Reshaping a minibinder against a DUF3788 family protein

The starting design was a 69-residue minibinder with four strands and a helix, set against a DUF3788 family protein from Planctomycetota. All structures and binding effects described here were computed, not measured.

Target sequence: MTSTTPNNAAPSGAPQATAPANKDGSTVNQLDALLREHERHATQAGAARSASDPAAQFRSRFPAELTPVLEETAEKYCDRGIDVRWNTSTLLSGGRELSFELEFEGQRLILKGMLARDVIAFQEIWSRGNSPGEVRSGSMLRLRAVTPDVLREFLCGQIAALVKAVMRDKHLAPKARP

Starting binder sequence: MDEVVLRLESDDGLPVELVIIDDGDVIVARLSVRGDPRFSVVLFPKNREELRRQFEAALEELRRRVRRR

Backbone model:
Amino acid sequence: MTSTTPNNAAPSGAPQATAPANKDGSTVNQLDALLREHERHATQAGAARSASDPAAQFRSRFPAELTPVLEETAEKYCDRGIDVRWNTSTLLSGGRELSFELEFEGQRLILKGMLARDVIAFQEIWSRGNSPGEVRSGSMLRLRAVTPDVLREFLCGQIAALVKAVMRDKHLAPKARP
Amino acid sequence: MDEVVLRLESDDGLPVELVIIDDGDVIVARLSVRGDPRFSVVLFPKNREELRRQFEAALEELRRRVRRR
């Protein structure tokens, strides 16, 4: 599979100013070239993984180090009407998924985490009521960098984003009149 | 399996970094503005073609967010 627009083809003529051979495709061509180079090197290297299993280490420390942060966060925000829940059963059973669920004033943010190698990558699912929810891009973190403090800050930031979303909707809603 | 870090620059000069993590079962990727970690997009492509397509959309999204900052 080769590019349909070779880089060495020079555009000519000033009257064709927005010709399809302009530089809009050069970033994608850079990506393609870099991916082909990487594929060639990976095939040559034939990587055998060495000892460490970051996901297993993350799972092993999660109950002692990270579950208390989830409990602390839920307790801290409970009396402000912010519901914090989580599901780590698949993760702790050896799977690659976990989720955190934040709810405030009828709006819900679900952070679905997927472990891949030594990172955890999140999708955000934003919904109101019974709607199916909007999927947005979340964060990606190194597993070993997810300390209690990092998790606390991460959750606090997501709660703040949820509160801001609720307040924006309230500002736009028609106000009741006596 | 492996991790790839690609440093790229958009046509209008936005410096970006694409990190690709492929462990054989799943691929995750993050496209971010180099030097400003506030601007990133995480991608879950099934394969190379989907990554290429998602990359274009993600790059445009980052350009929009940078222009609004």

The binder engaged two surfaces. Its first strand and helix met a target helix, with binder Leu6, Leu8 and Phe55 against the nonpolar patch of target Leu31, Leu34 and Leu35, and binder Arg52 paired with target Asp32. Binder Ile21, Val28, Val42 and Phe44 covered the target's strands around Met114, Ala121 and Met140, while binder Asp23 and Asp25 paired with target Arg96. Each step mutated the baseline, the best binder so far, and was compared with it.

The first step combined Glu3 to Asn in the first strand with Leu51 to Ala in the helix, and predicted binding was much weaker. Glu3 had formed a salt bridge with target Arg142, despite lying near the like-charged Asp118, whereas neutral Asn only brushed target Arg117. Leu51 had little target contact, but shrinking it may have loosened the binder's core. The pose shifted, and either mutation could have been responsible.

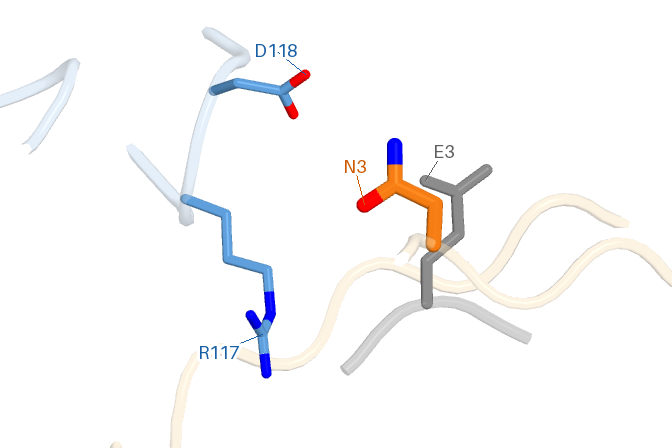
Glu3 to Asn near target Arg117 and Asp118, with the old binder laid onto the new pose, the old side chain gray, the new one orange and target residues blue. In every panel, a dashed line is a polar contact in that particular model; the text goes by what most predictions agree on, which may be fewer bonds.

Phe44 to Leu in a loop, together with Arg48 to Lys in the helix, left predicted binding about the same. Leu kept target Met114 and Gln123, gave up Ala121 and Phe122, and reached Lys112, suggesting that an aromatic ring was not essential. Position 48 traded contact with target Leu35 for a salt bridge to Glu39. Neither mutation was kept.

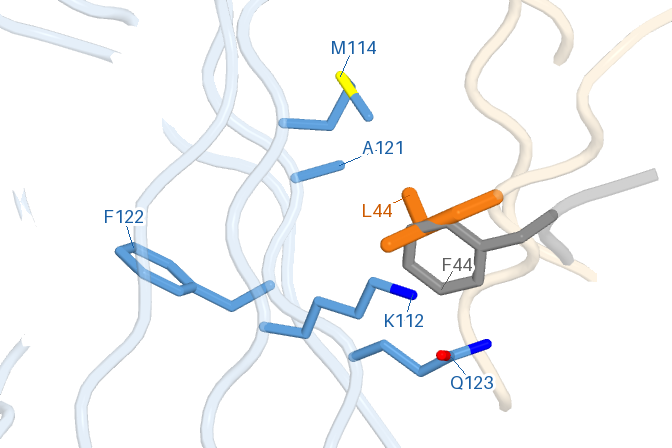
Phe44 to Leu beside target Lys112, Met114, Ala121, Phe122 and Gln123.

Next came Asp2 to Glu and Val42 to Leu, in the first and fourth strands, and predicted binding weakened. Glu preserved a hydrogen bond to target His38. Leu reached target Ala121, Phe122 and Gln123, but the backbone hydrogen bond from position 42 to target Ser137 disappeared. The longer side chain may have fitted poorly between the strands, although it was not tested alone.

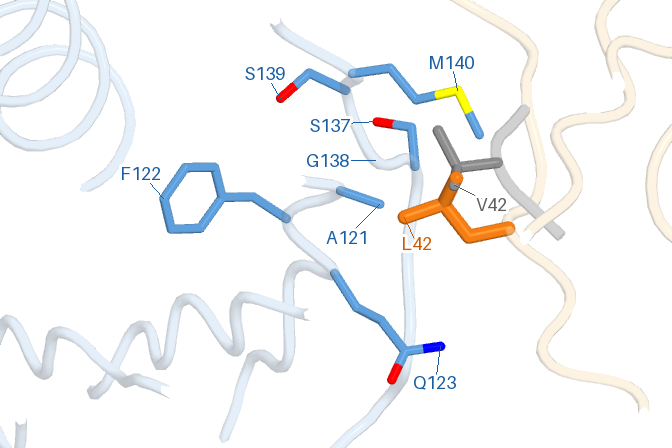
Val42 to Leu among target Ala121 to Gln123 and Ser137 to Met140.

With two loop mutations, Met1 to Glu and Asp23 to Lys, predicted binding became far weaker. No reliable placement of the binder emerged. Met1 had been peripheral, whereas Asp23 had paired with target Arg96 and hydrogen-bonded to the backbone of Arg117. Placing a positive charge beside these arginines was the likelier cause.

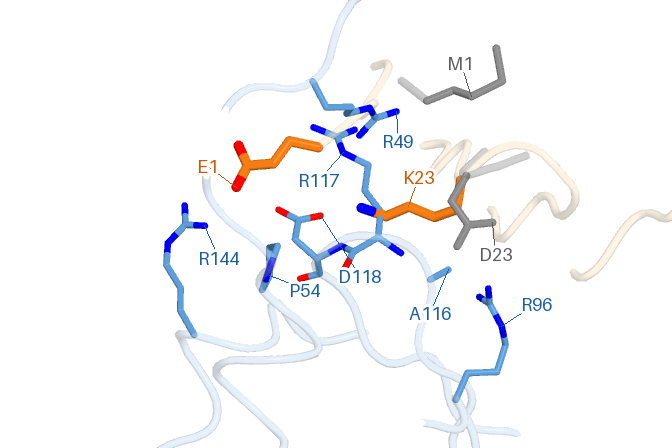
Asp23 to Lys and Met1 to Glu, laid onto the earlier pose, with target Arg49, Arg96, Arg117 and their neighbors.

Val5 to Ile in the first strand and Ser40 to Ala in the fourth gave stronger predicted binding. Val5 had made no consistent target contact, and Ile just grazed target Gln16. Ser40 had lightly touched target Ser137, and with Ala the backbone hydrogen-bonded to it. Binder Ile21 also reached target Met140. A better-seated strand edge might explain the gain, but neither mutation could be credited separately. Both entered the baseline.

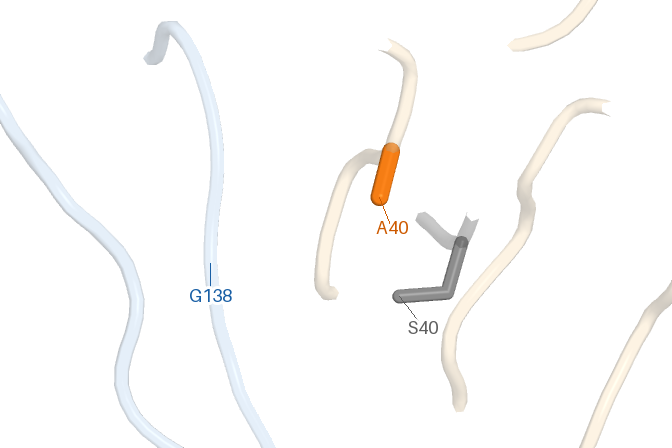
Ser40 to Ala near target Gly138.

Val42 to Lys, made alone, weakened predicted binding sharply. Val had nestled against target Phe122, Gln123, Gly138 and Ser139, and with Lys the model found no dependable arrangement. Burying a long, charged side chain there was probably costly. Along with the earlier Leu variant, this suggested a site suited to a compact nonpolar residue.

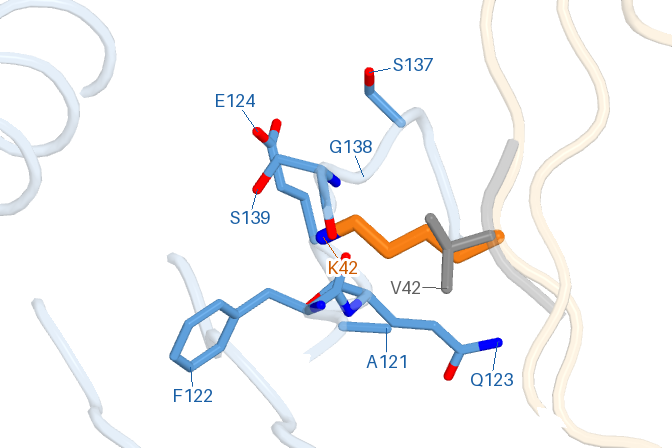
Val42 to Lys, laid onto the earlier pose, among target Ala121 to Glu124 and Ser137 to Ser139.

Predicted binding hardly moved after Arg7 to Ile in the first strand and Arg65 to Trp in the helix. Position 7 lost only glancing contacts. Arg65 had rested against target Arg136 and hydrogen-bonded to its backbone, and Trp kept the contact without the bond. Binder Ala40 also lost its bond to target Ser137, so neither bond seemed indispensable. The baseline stayed as it was.

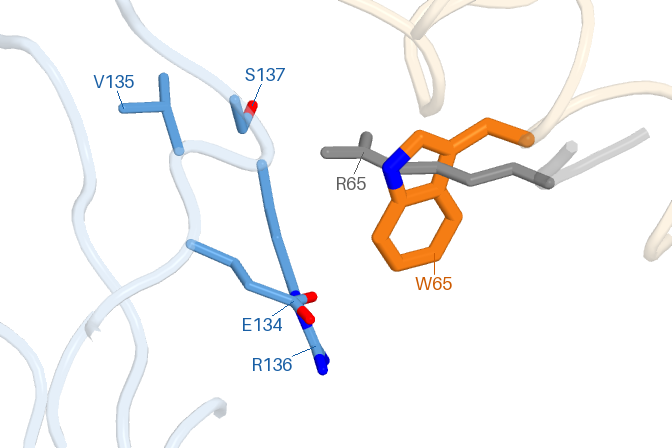
Arg65 to Trp beside target Glu134 to Ser137.

Ile20 to Lys in the second strand, paired with Arg65 to Ser, produced far weaker predicted binding. The complex could no longer be modelled with confidence. Ile20 had lain at the fringe of target Leu31 and Leu35, so Lys may have brought charge into a greasy region. Ser may also have been too short to rest against target Arg136 as Arg and Trp had.

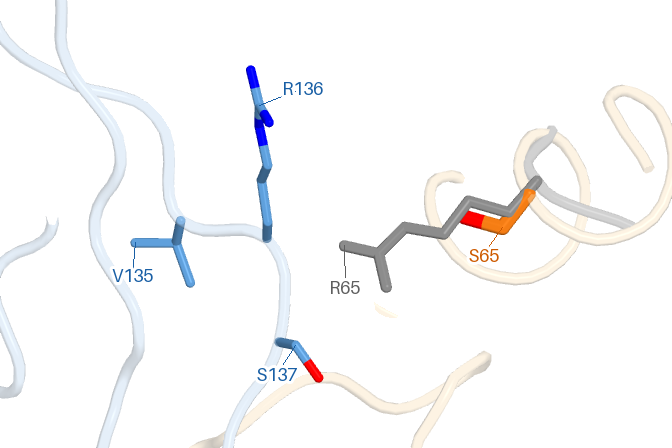
Arg65 to Ser, laid onto the earlier pose, near target Val135, Arg136 and Ser137.

Asp2 to Gly and Val28 to Ala, in the first and third strands, strengthened predicted binding. Asp2 had by then only faint contacts, and Gly merely skimmed target Arg117. Val28 had pressed against target Met114, Ala116, Ala121 and Met140, while Ala touched the last three lightly. Relief of crowding was conceivable, but the contacts did not explain the gain. Both mutations were carried forward.

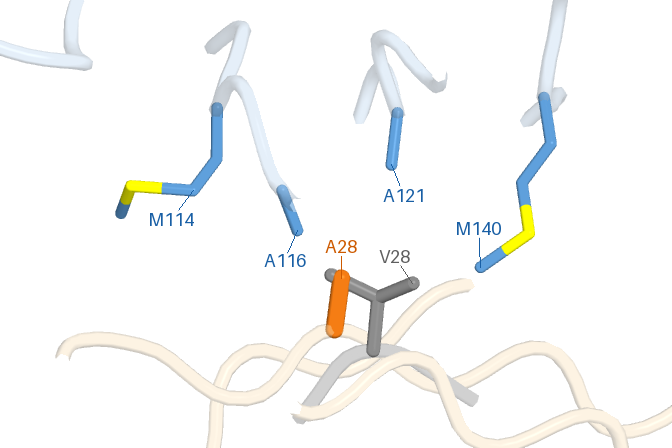
Val28 to Ala facing target Met114, Ala116, Ala121 and Met140.

When Val41 to Trp in the fourth strand accompanied Glu56 to Asp in the helix, predicted binding was much weaker. Val41 had sat firmly against target Val135, yet the larger Trp only grazed Val135 and Arg136. Asp retained the contact that Glu had made with target Val28. A poor fit of the bulky ring was therefore the more plausible explanation.

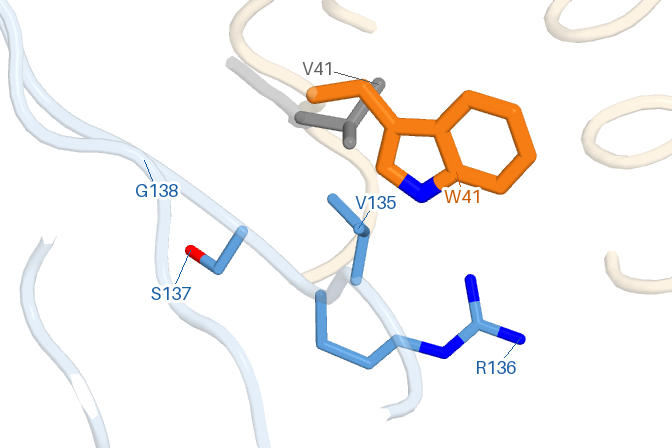
Val41 to Trp alongside target Val135 to Gly138.

The single mutation Val19 to His, in the second strand, made predicted binding stronger. Val had contacted target Met140, and His kept that contact while reaching target Ala10. Its flat ring probably helped by spanning the two. Binder Asp11 also gained a hydrogen bond to target Thr27. His19 joined the baseline.

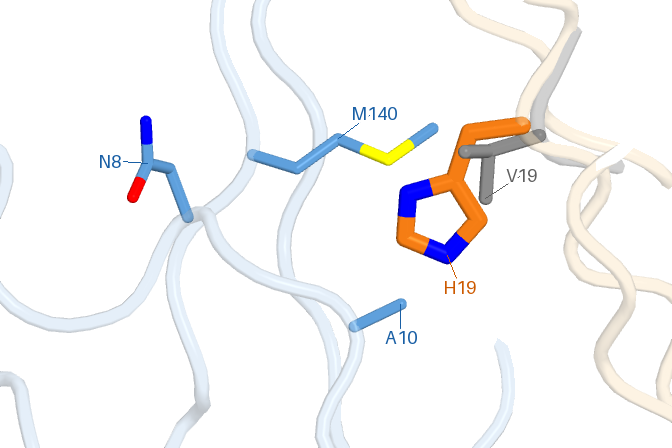
Val19 to His near target Asn8, Ala10 and Met140.

Val4 to Phe in the first strand made little difference to predicted binding. Val had lain against target Pro15 and His38, whereas Phe met Leu35 and His38. The ring apparently fitted but only exchanged one nonpolar partner for another, and Val stayed.

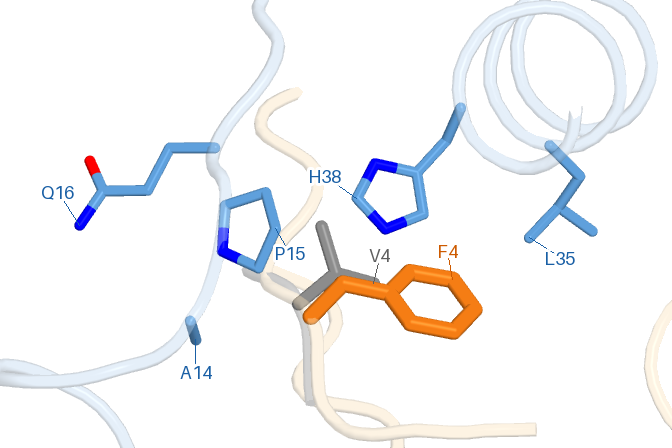
Val4 to Phe with target Ala14 to Gln16, Leu35 and His38.

Weaker predicted binding followed Gly2 to Thr in the first strand and Phe55 to Gly in the helix. Thr picked up target Ala42, but removing the Phe ring ended its contacts with target Thr27 and Leu31. Backbone hydrogen bonds from binder Glu9 and Val42 also vanished. Gly was the likelier culprit, since it removes nonpolar surface and tends to destabilize helices.

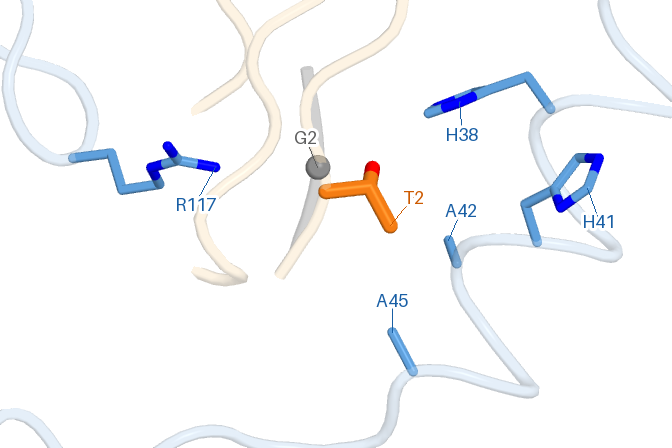
Gly2 to Thr near target His38, His41, Ala42, Ala45 and Arg117.

After Ile21 to Val in the second strand, predicted binding was essentially unchanged. Both side chains contacted target Ala116, Arg117, Val119 and Met140, so the extra carbon of Ile seemed to add little. The baseline kept Ile.

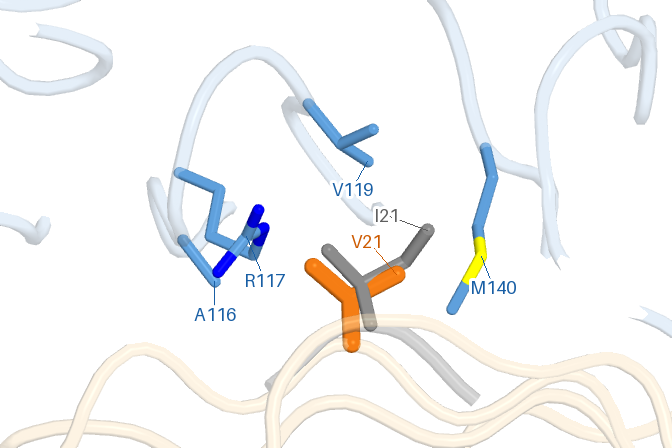
Ile21 to Val against target Ala116, Arg117, Val119 and Met140.

Arg52 to Ile, alone in the helix, left predicted binding far weaker. Arg had formed a salt bridge with target Asp32, and without it the binder's position became uncertain. Ile offered neither the reach nor the charge to pair with that acid, which suggested that the salt bridge was an anchor.

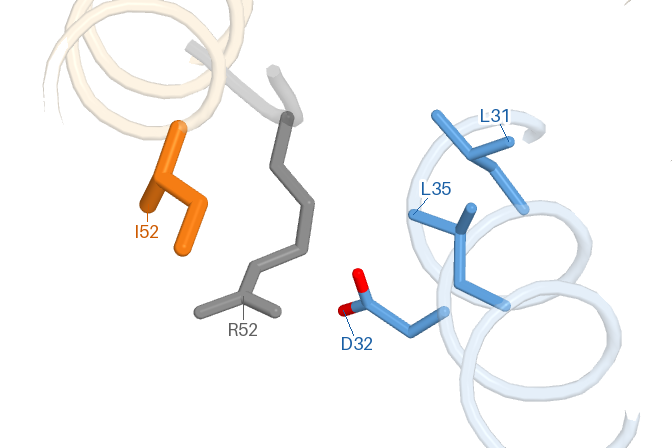
Arg52 to Ile, laid onto the earlier pose, near target Leu31, Asp32 and Leu35.

Glu9 to Thr in the first strand and Arg63 to Lys in the helix had no clear effect on predicted binding. The backbone hydrogen bond at position 9 moved from target Thr27 to Gln30, and such a bond needs no particular side chain. Position 63 made no lasting target contact with either residue. Neither mutation was adopted.

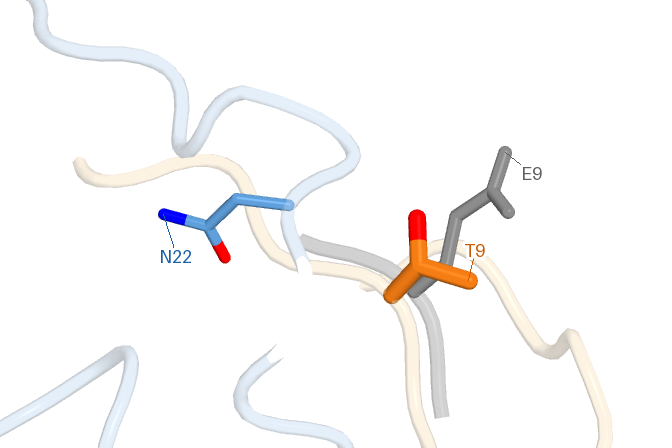
Glu9 to Thr near target Asn22.

With His19 to Glu in the second strand, predicted binding turned much weaker. Glu lost the contacts with target Ala10 and Met140, a nonpolar surface that probably suited Val and His better than a carboxylate. Binder Glu3 also lost its salt bridge to target Arg142, and binder Val42 its backbone bond to target Ser137. His19 was retained.

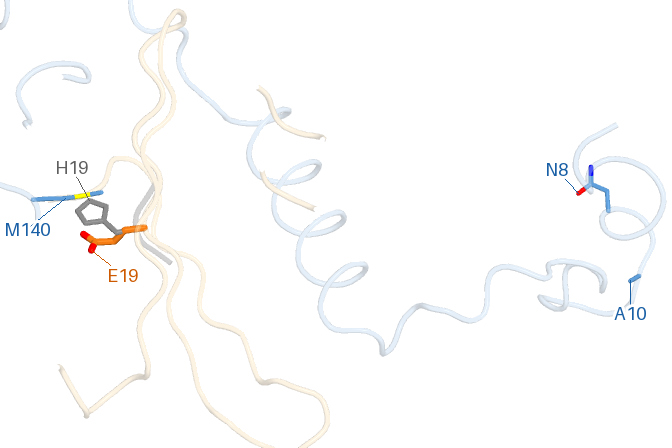
His19 to Glu near target Asn8, Ala10 and Met140.

The best design overall carried Asp2 to Gly, Val5 to Ile, Val19 to His, Val28 to Ala and Ser40 to Ala. Its interface was modelled with confidence, and its predicted binding was far stronger than that of the start.

Final binder sequence: MGEVILRLESDDGLPVELHIIDDGDVIAARLSVRGDPRFAVVLFPKNREELRRQFEAALEELRRRVRRR

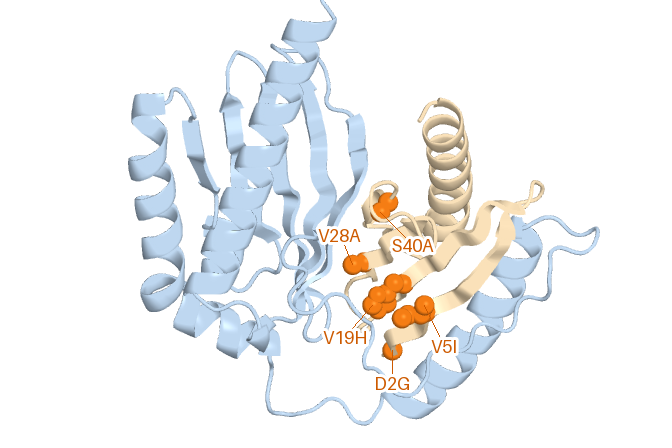
The final complex, with the target pale blue, the binder pale orange and side chains that differ from the start as orange spheres.

For this target, the predictions favored close nonpolar fits flanked by matched charges. Single mutations gave the clearest guidance: Arg at binder position 52 opposite target Asp32, compact Val at 42 against the target's strands, and His at 19 across target Ala10 and Met140. Paired mutations pointed, less certainly, to acids at binder positions 3 and 23 facing target Arg142 and Arg96, Phe at 55 over target Leu31, small side chains at 28 and 40, and Val at 41. Binder positions 4, 21 and 44 tolerated other nonpolar residues. The predictions argued against Lys at 42, Glu at 19 and removing the charge at 52, and probably also against Lys at 20 or 23, Trp at 41 and Gly at 55.